# Mutating a nanobody against Kribbella barstar

Target, barstar (barnase inhibitor) from Kribbella: MSYELVFWQQSASQTLDPESIYQELMDERGSVPGLNDIPVDAFLDALVASFPGASREANGASEWLTWVSPTQRAGLEVTWSRHHLRADCRGMSGDNMNRIVNVAIGLGCPLYDPQVGERFAFDGH

Starting nanobody: EVQLLESGGGEVQPGGSLRLSCAASGFTLFLFIMSWYRQAPGKQREWVSTIVGAGSTEYAESVKGRFTISRDNAKNTLYLQMSSLRAEDTAVYYCAKETFNNFNPGTDRVSVDYWGQGTLVTVKP

Modelled complex:
Amino acid sequence: MSYELVFWQQSASQTLDPESIYQELMDERGSVPGLNDIPVDAFLDALVASFPGASREANGASEWLTWVSPTQRAGLEVTWSRHHLRADCRGMSGDNMNRIVNVAIGLGCPLYDPQVGERFAFDGH
Amino acid sequence: EVQLLESGGGEVQPGGSLRLSCAASGFTLFLFIMSWYRQAPGKQREWVSTIVGAGSTEYAESVKGRFTISRDNAKNTLYLQMSSLRAEDTAVYYCAKETFNNFNPGTDRVSVDYWGQGTLVTVKP
Repeated sequence: MSYELVFWQQSASQTLDPESIYQELMDERGSVPGLNDIPVDAFLDALVASFPGASREANGASEWLTWVSPTQRAGLEVTWSRHHLRADCRGMSGDNMNRIVNVAIGLGCPLYDPQVGERFAFDGH
Repeated sequence: EVQLLESGGGEVQPGGSLRLSCAASGFTLFLFIMSWYRQAPGKQREWVSTIVGAGSTEYAESVKGRFTISRDNAKNTLYLQMSSLRAEDTAVYYCAKETFNNFNPGTDRVSVDYWGQGTLVTVKP
């Protein structure tokens, strides 16, 4: 099964709870009031640097990033909007998932983990 | 390459003040949890203070009200303003960049990723 990681950046408004933001992002196709635009191209560049062999793919208007480990036991599929980035991690180690998380933090996009319903943002955003 | 370079240590009389600086390169300082630690002769390294992205701060009880952590985002520099210094504040002070370990069992969720080389503070008897 895949492990889902979601990343966004909140504006100064703090009235939205993380699960509600997550549901809106999934329903609204990635546009939620109170969220900042994220630096998608910088995020993707950093992921490609961190996961050699990752490639951007497209089908019509849809675009995503994929990566498969050298052993083919692990895989990563990344989709995004102007307000969030979602990583679906298949068979990935904790170290590899932490690498994604730290790339995201370095770009101002703390983790929401929908499997446990928690956001890990020490600045409250 | 991540680098942390502390400065501002020296000798001071009891009740005196010093400001420590930590110049960071290779990452954007305000996007990470940044901390000061200290190590007195013959003792374990101990946590002093932490600042996170939006500016929230925490302090060890032994320094509350006397030390202030801050940063200058334009200079990518972390500070520790120390006042009302006491003999027990004598230590080597270290700047630290924290990393997130959400997915490694048996590891703290946040831990020090990089240490500076340290700067010595001596409070005279």

The target site includes a helical surface from Asp95 to Leu107, strand residues such as Tyr3, Asp113, Glu118 and Phe120, and the tail from Phe122 to His125. All structures and binding outcomes here are computed estimates, not measurements.

Numbering is sequential along each chain and follows no antibody scheme. Each variant mutates the current lead, the best binder so far. Initially this is the starting nanobody, which has no reliably modelled position on the target.

## Variant 1

Does p.Leu31Phe + p.Asn104Gly affect binding?

Result: It seems to: predicted binding weakens. The binder gains an aromatic ring in CDR1 and a flexible glycine in CDR3. Neither version docks convincingly, so contacts cannot explain the loss.

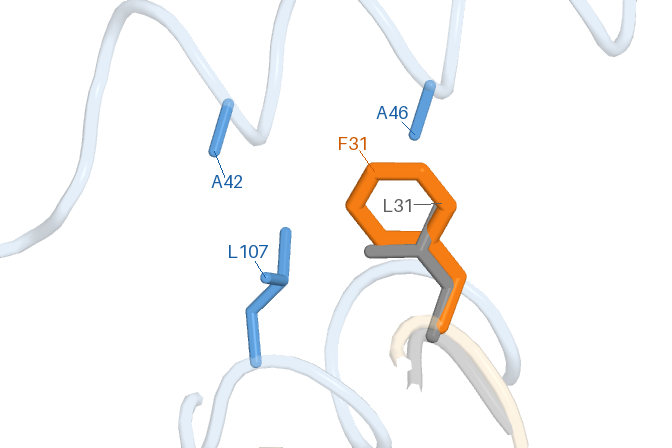
Close-up of p.Leu31Phe, old binder overlaid on the new pose, with the old side chain gray, the new one orange, and target Ala42, Ala46 and Leu107 blue. Throughout, dashed lines are the polar contacts of just the one model drawn; the text counts only contacts that most of the models share.

## Variant 2

After p.Asn102Thr + p.Asn104Gly, how well does the nanobody bind?

Result: Less well than before, by prediction. Two CDR3 amides give way to branched threonine and to glycine. This could alter the loop's shape, but its placement remains uncertain.

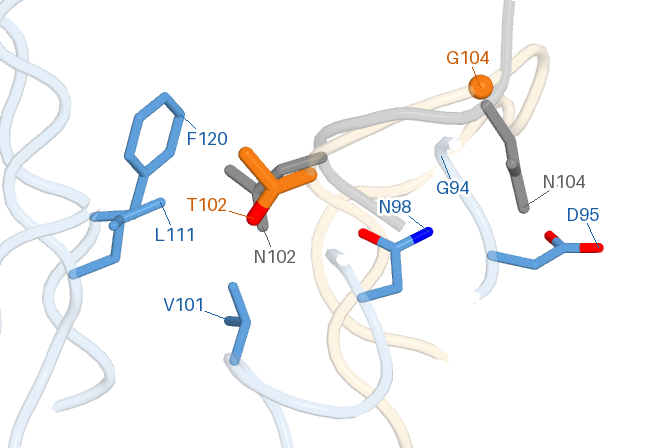
The p.Asn102Thr + p.Asn104Gly pair with target Asp95, Asn98, Val101, Leu111 and Phe120.

## Variant 3

Is binding worse or better with p.Phe32Met + p.Phe103Arg?

Result: Worse, as modelled. The binder trades a CDR1 ring for flexible methionine and a CDR3 ring for a positive charge. Their effects cannot be separated.

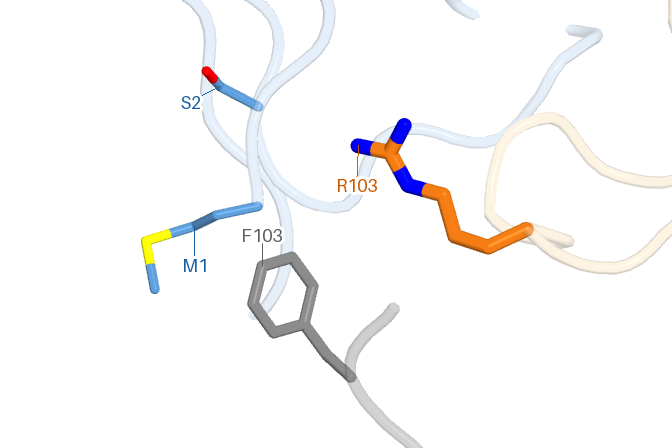
Overlay of p.Phe103Arg with target Met1 and Ser2.

## Variant 4

Does p.Phe100His + p.Asn101Leu change binding?

Result: Apparently so: computed binding weakens. One CDR3 position becomes more polar and its neighbor more hydrophobic, with no dependable contacts to show which matters.

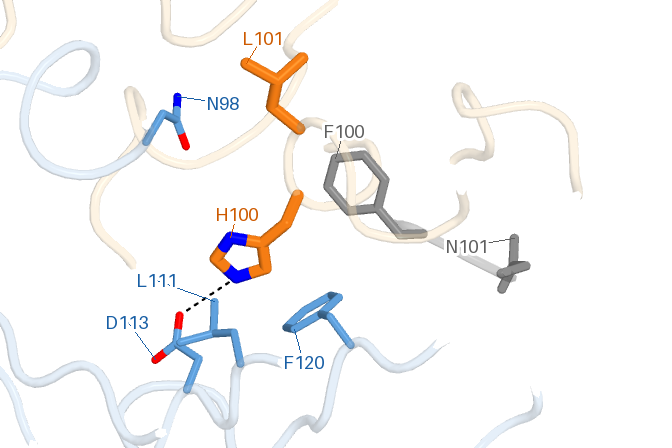
Overlay of p.Phe100His + p.Asn101Leu with target Asn98, Leu111, Asp113 and Phe120.

## Variant 5

How well does the nanobody bind after p.Asn101Thr + p.Val110Leu?

Result: It is expected to bind less well. In CDR3, a hydroxyl replaces an amide and a hydrophobic side chain lengthens. The complex is too uncertain to supply a reason.

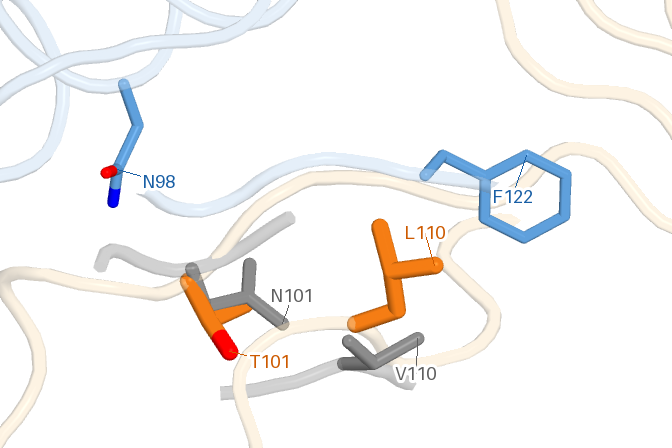
The p.Asn101Thr + p.Val110Leu pair with target Asn98 and Phe122.

## Variant 6

Is binding worse or better with p.Phe103His?

Result: Predicted to be worse. This lone CDR3 mutation suggests that a smaller, more polar ring suits the starting loop less well, though its partners are unresolved.

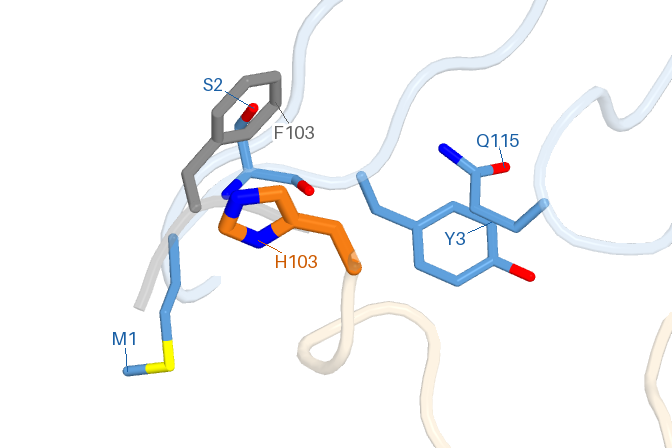
Overlay of p.Phe103His with target Met1, Ser2, Tyr3 and Gln115.

## Variant 7

Does p.Leu31Ile + p.Gly53Tyr affect binding?

Result: It seems to: modelled binding weakens. Branching moves closer to the CDR1 backbone, and a large ring replaces glycine in CDR2. Either might restrict its loop, but no trustworthy pose confirms this.

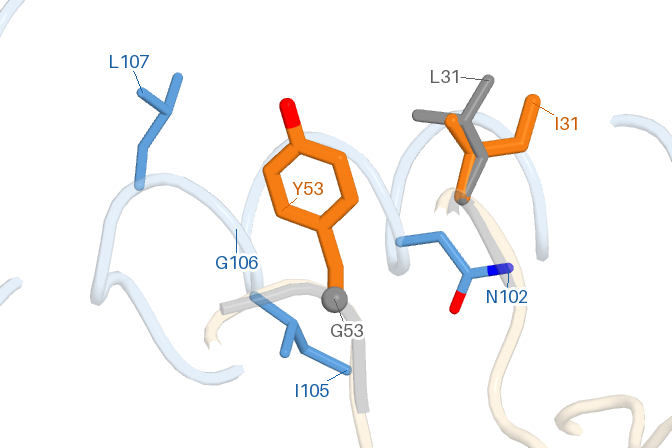
Overlay of p.Leu31Ile + p.Gly53Tyr with target Asn102, Ile105, Gly106 and Leu107.

## Variant 8

After p.Leu31Thr, how well does the nanobody bind?

Result: Probably less well, the prediction says. This CDR1 side chain becomes shorter and polar. Variants carrying phenylalanine or isoleucine here also lose, suggesting a preference for leucine, although only threonine is tested alone.

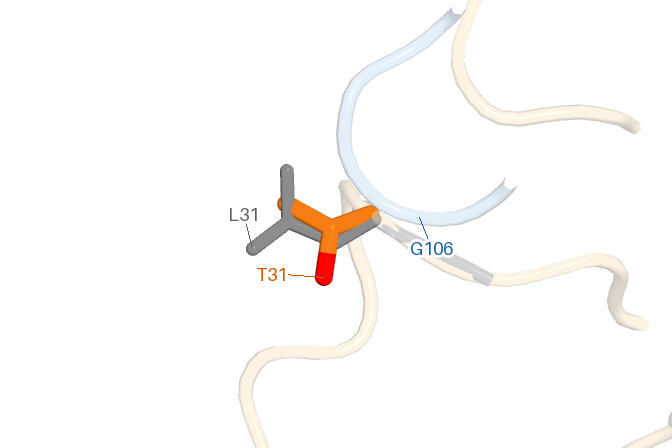
Overlay of p.Leu31Thr with target Gly106.

## Variant 9

Is binding worse or better with p.Ile33Thr + p.Arg109Gly?

Result: Worse, as computed. CDR1 loses hydrophobic surface and CDR3 loses a long, charged side chain. Without a settled pose, the cause stays open.

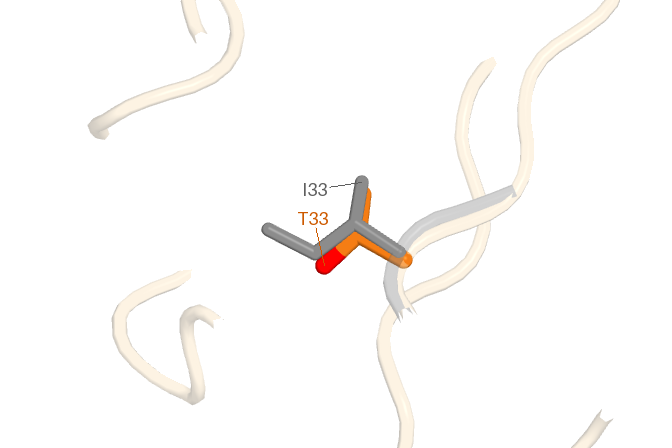
Overlay of p.Ile33Thr, with no target residue near enough to draw.

## Variant 10

Does p.Phe100Leu + p.Arg109Asn alter binding?

Result: It appears to: predicted binding weakens. CDR3 gives up a ring and a charge. As in variant 9, removing binder Arg109 may contribute, but neither variant isolates it.

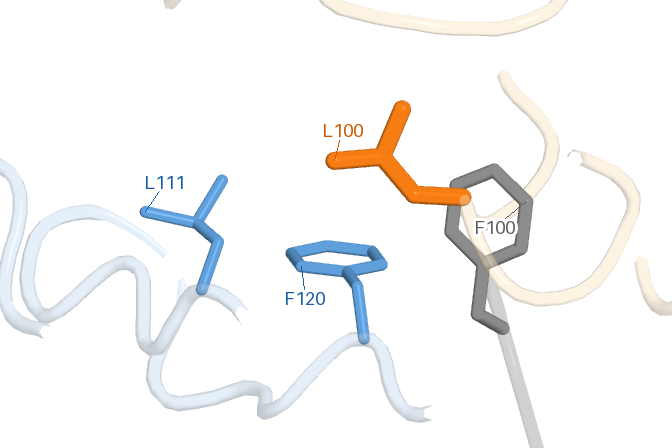
Overlay of p.Phe100Leu with target Leu111 and Phe120.

## Variant 11

How well does the nanobody bind with p.Asn101Leu alone?

Result: Less well, as modelled. Leucine is similar in size to asparagine, but its side chain cannot hydrogen-bond. All variants tried at this CDR3 position lose, so the amide may be useful, though no reliable contact shows how.

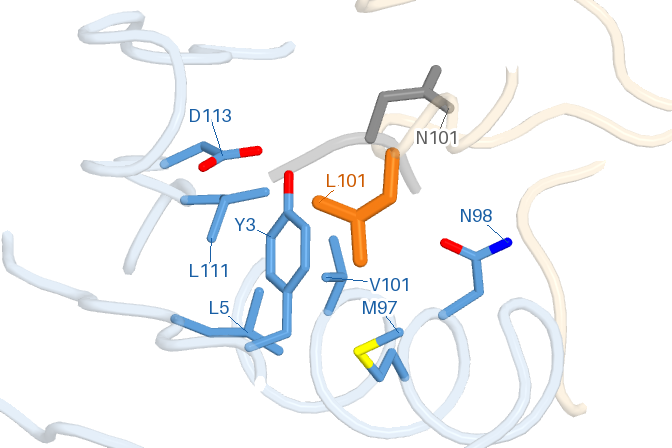
Overlay of p.Asn101Leu with target Tyr3, Met97, Asn98, Val101 and Leu111.

## Variant 12

Is binding worse or better with p.Phe32Tyr + p.Glu58Trp?

Result: Better, by prediction, and this variant becomes the current lead. The binder now takes a credible pose. Its Trp58, in CDR2, lies against target Phe122, Asp123 and Gly124, while its Tyr32, in CDR1, only grazes target Gly106.

Tryptophan offers the target's tail a broad ring and removes a negative charge that might repel target Asp123. That is a plausible explanation, but the mutations arrive together and neither can take sole credit.

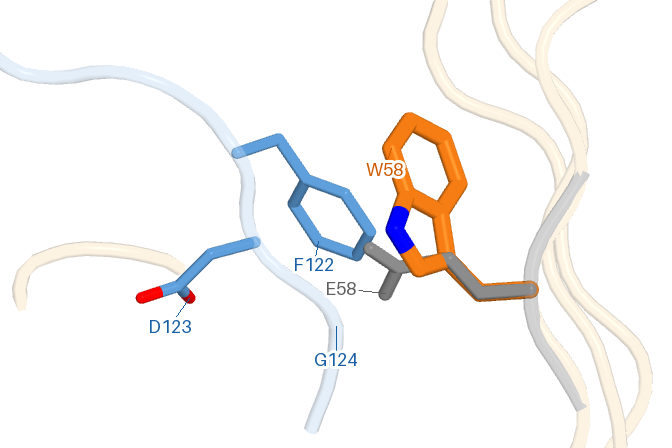
Overlay of p.Glu58Trp with target Phe122, Asp123 and Gly124.

## Variant 13

Does p.Asn102Ile affect binding?

Result: It seems to: predicted binding improves greatly, and the mutation joins the current lead. Beforehand, binder Asn102 in CDR3 makes a backbone hydrogen bond to target Asn98 and rests on Leu111 and Phe120. Isoleucine instead meets target Tyr3 and Met97, whose ring and thioether probably suit a hydrophobic partner.

The pose also shifts. Binder Leu31 gains contact with target Ser50 and a backbone hydrogen bond to target Asn102, and binder Tyr32 hydrogen-bonds to target Asp95. Binder Ile33 leaves target Ile105, while binder Thr99 and Phe100 lose hydrogen bonds to target Asn102. The benefit may therefore reflect the whole rearrangement.

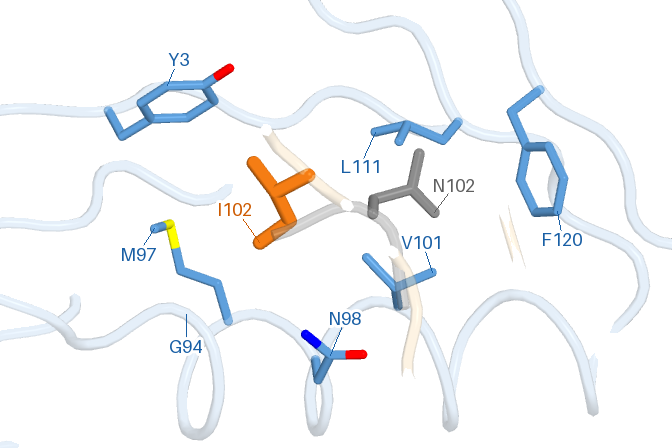
The p.Asn102Ile mutation with target Tyr3, Met97, Asn98, Leu111 and Phe120.

## Variant 14

After p.Phe100Val + p.Phe103Arg, how well does the nanobody bind?

Result: It is expected to bind better, and the current lead takes on both CDR3 mutations. The smaller Val100 keeps the backbone hydrogen bond to target Asn98 and the contacts with Val101 and Phe120, while trading packing against Leu111 for Asn98. Binder Arg103 stays against target Tyr3, leaves Met97 and hydrogen-bonds to the Met92 backbone. Target Asn102 gains a backbone hydrogen bond with binder Phe30 and loses touch with binder Ile33.

Arginine can both lie along a ring and donate hydrogen bonds, which may help here. Yet it also appears in the losing variant 3, so any benefit probably depends on the surrounding sequence.

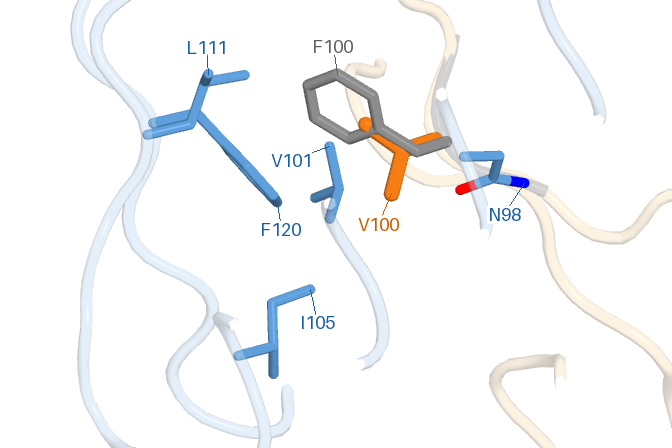
The p.Phe100Val mutation with target Asn98, Val101, Ile105, Leu111 and Phe120.

## Variant 15

Is binding worse or better with p.Thr99Glu + p.Pro105Ser?

Result: Far worse, as computed. In the current lead's CDR3, Thr99 hydrogen-bonds to target Asn98, and Pro105 sits against target Val116 and Glu118. Neither replacement holds a consistent contact, and binder Val52 also leaves target Ile105. Glutamate may be too long for threonine's place, while serine lacks proline's rigid, nonpolar ring. Either or both could be responsible.

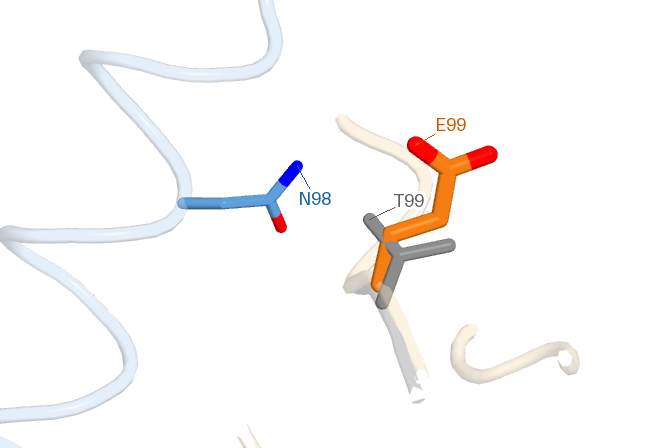
The p.Thr99Glu mutation with target Asn98.

## Variant 16

Does p.Ile102Val + p.Val110Tyr change binding?

Result: It seems to: modelled binding weakens, so the current lead stands. One carbon shorter, binder Val102 leaves target Tyr3 and Met97 for Val101, Phe120 and a backbone hydrogen bond to Asn98. Also in CDR3, the bulkier Tyr110 keeps target Phe122 and His125, loses Phe120 and hydrogen-bonds to Asp123.

The pose moves. Binder Leu31 swaps target Ser50 and Arg99 for Ala46, binder Val52 and Gly53 engage target Gly106, and binder Phe30 loses its bond to target Asn102. The new contacts apparently fail to compensate, though neither mutation can be singled out.

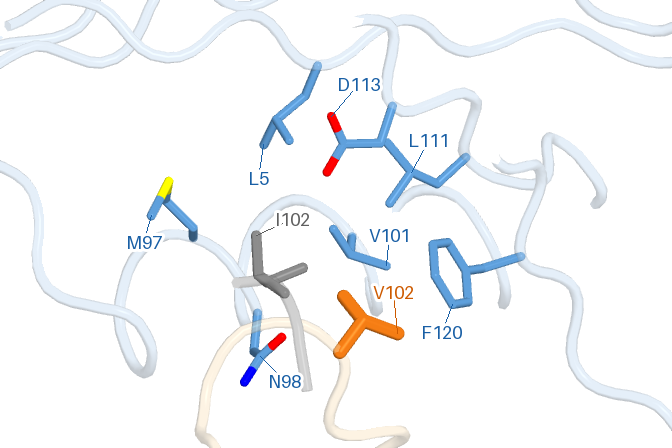
The p.Ile102Val mutation with target Met97, Asn98, Val101, Leu111 and Phe120.

## The resulting design

Variant 14 ranks best, with a confidently modelled interface and far better predicted binding than the start. It carries p.Phe32Tyr + p.Glu58Trp + p.Phe100Val + p.Asn102Ile + p.Phe103Arg.

Its sequence: EVQLLESGGGEVQPGGSLRLSCAASGFTLFLYIMSWYRQAPGKQREWVSTIVGAGSTWYAESVKGRFTISRDNAKNTLYLQMSSLRAEDTAVYYCAKETVNIRNPGTDRVSVDYWGQGTLVTVKP

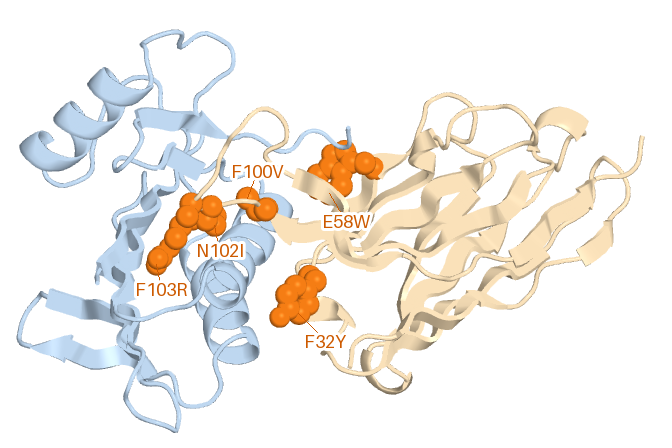
The whole complex, target pale blue and binder pale orange, with side chains that differ from the start as orange spheres.

## What this target wants from a binder

The predictions favor a CDR3 that combines hydrophobic packing with well-placed polar groups. The clearest evidence is for isoleucine at binder position 102, against target Tyr3 and Met97. Around it, compact valines at 100 and 110 cover target Phe120, binder Thr99 hydrogen-bonds to target Asn98, and binder Pro105 meets target Val116 and Glu118. Binder Arg103 reaches the target's Met92 backbone, and binder Arg109 forms salt bridges with target Asp113 and Glu118.

Outside CDR3, the favored design has leucine at 31 against target Ser50 and Arg99, and tyrosine at 32 against target Asp95 and Arg99. A broad aromatic at 58 spans target Ile105 and the tail, while CDR1 and CDR2 make backbone hydrogen bonds to target Asn102.

The predictions disfavor threonine at binder position 31, leucine at 101 and histidine at 103, each tested alone in the starting sequence. Paired mutations also argue against removing Arg109, against shortening Ile102 while enlarging Val110, and most strongly against replacing Thr99 and Pro105 with glutamate and serine.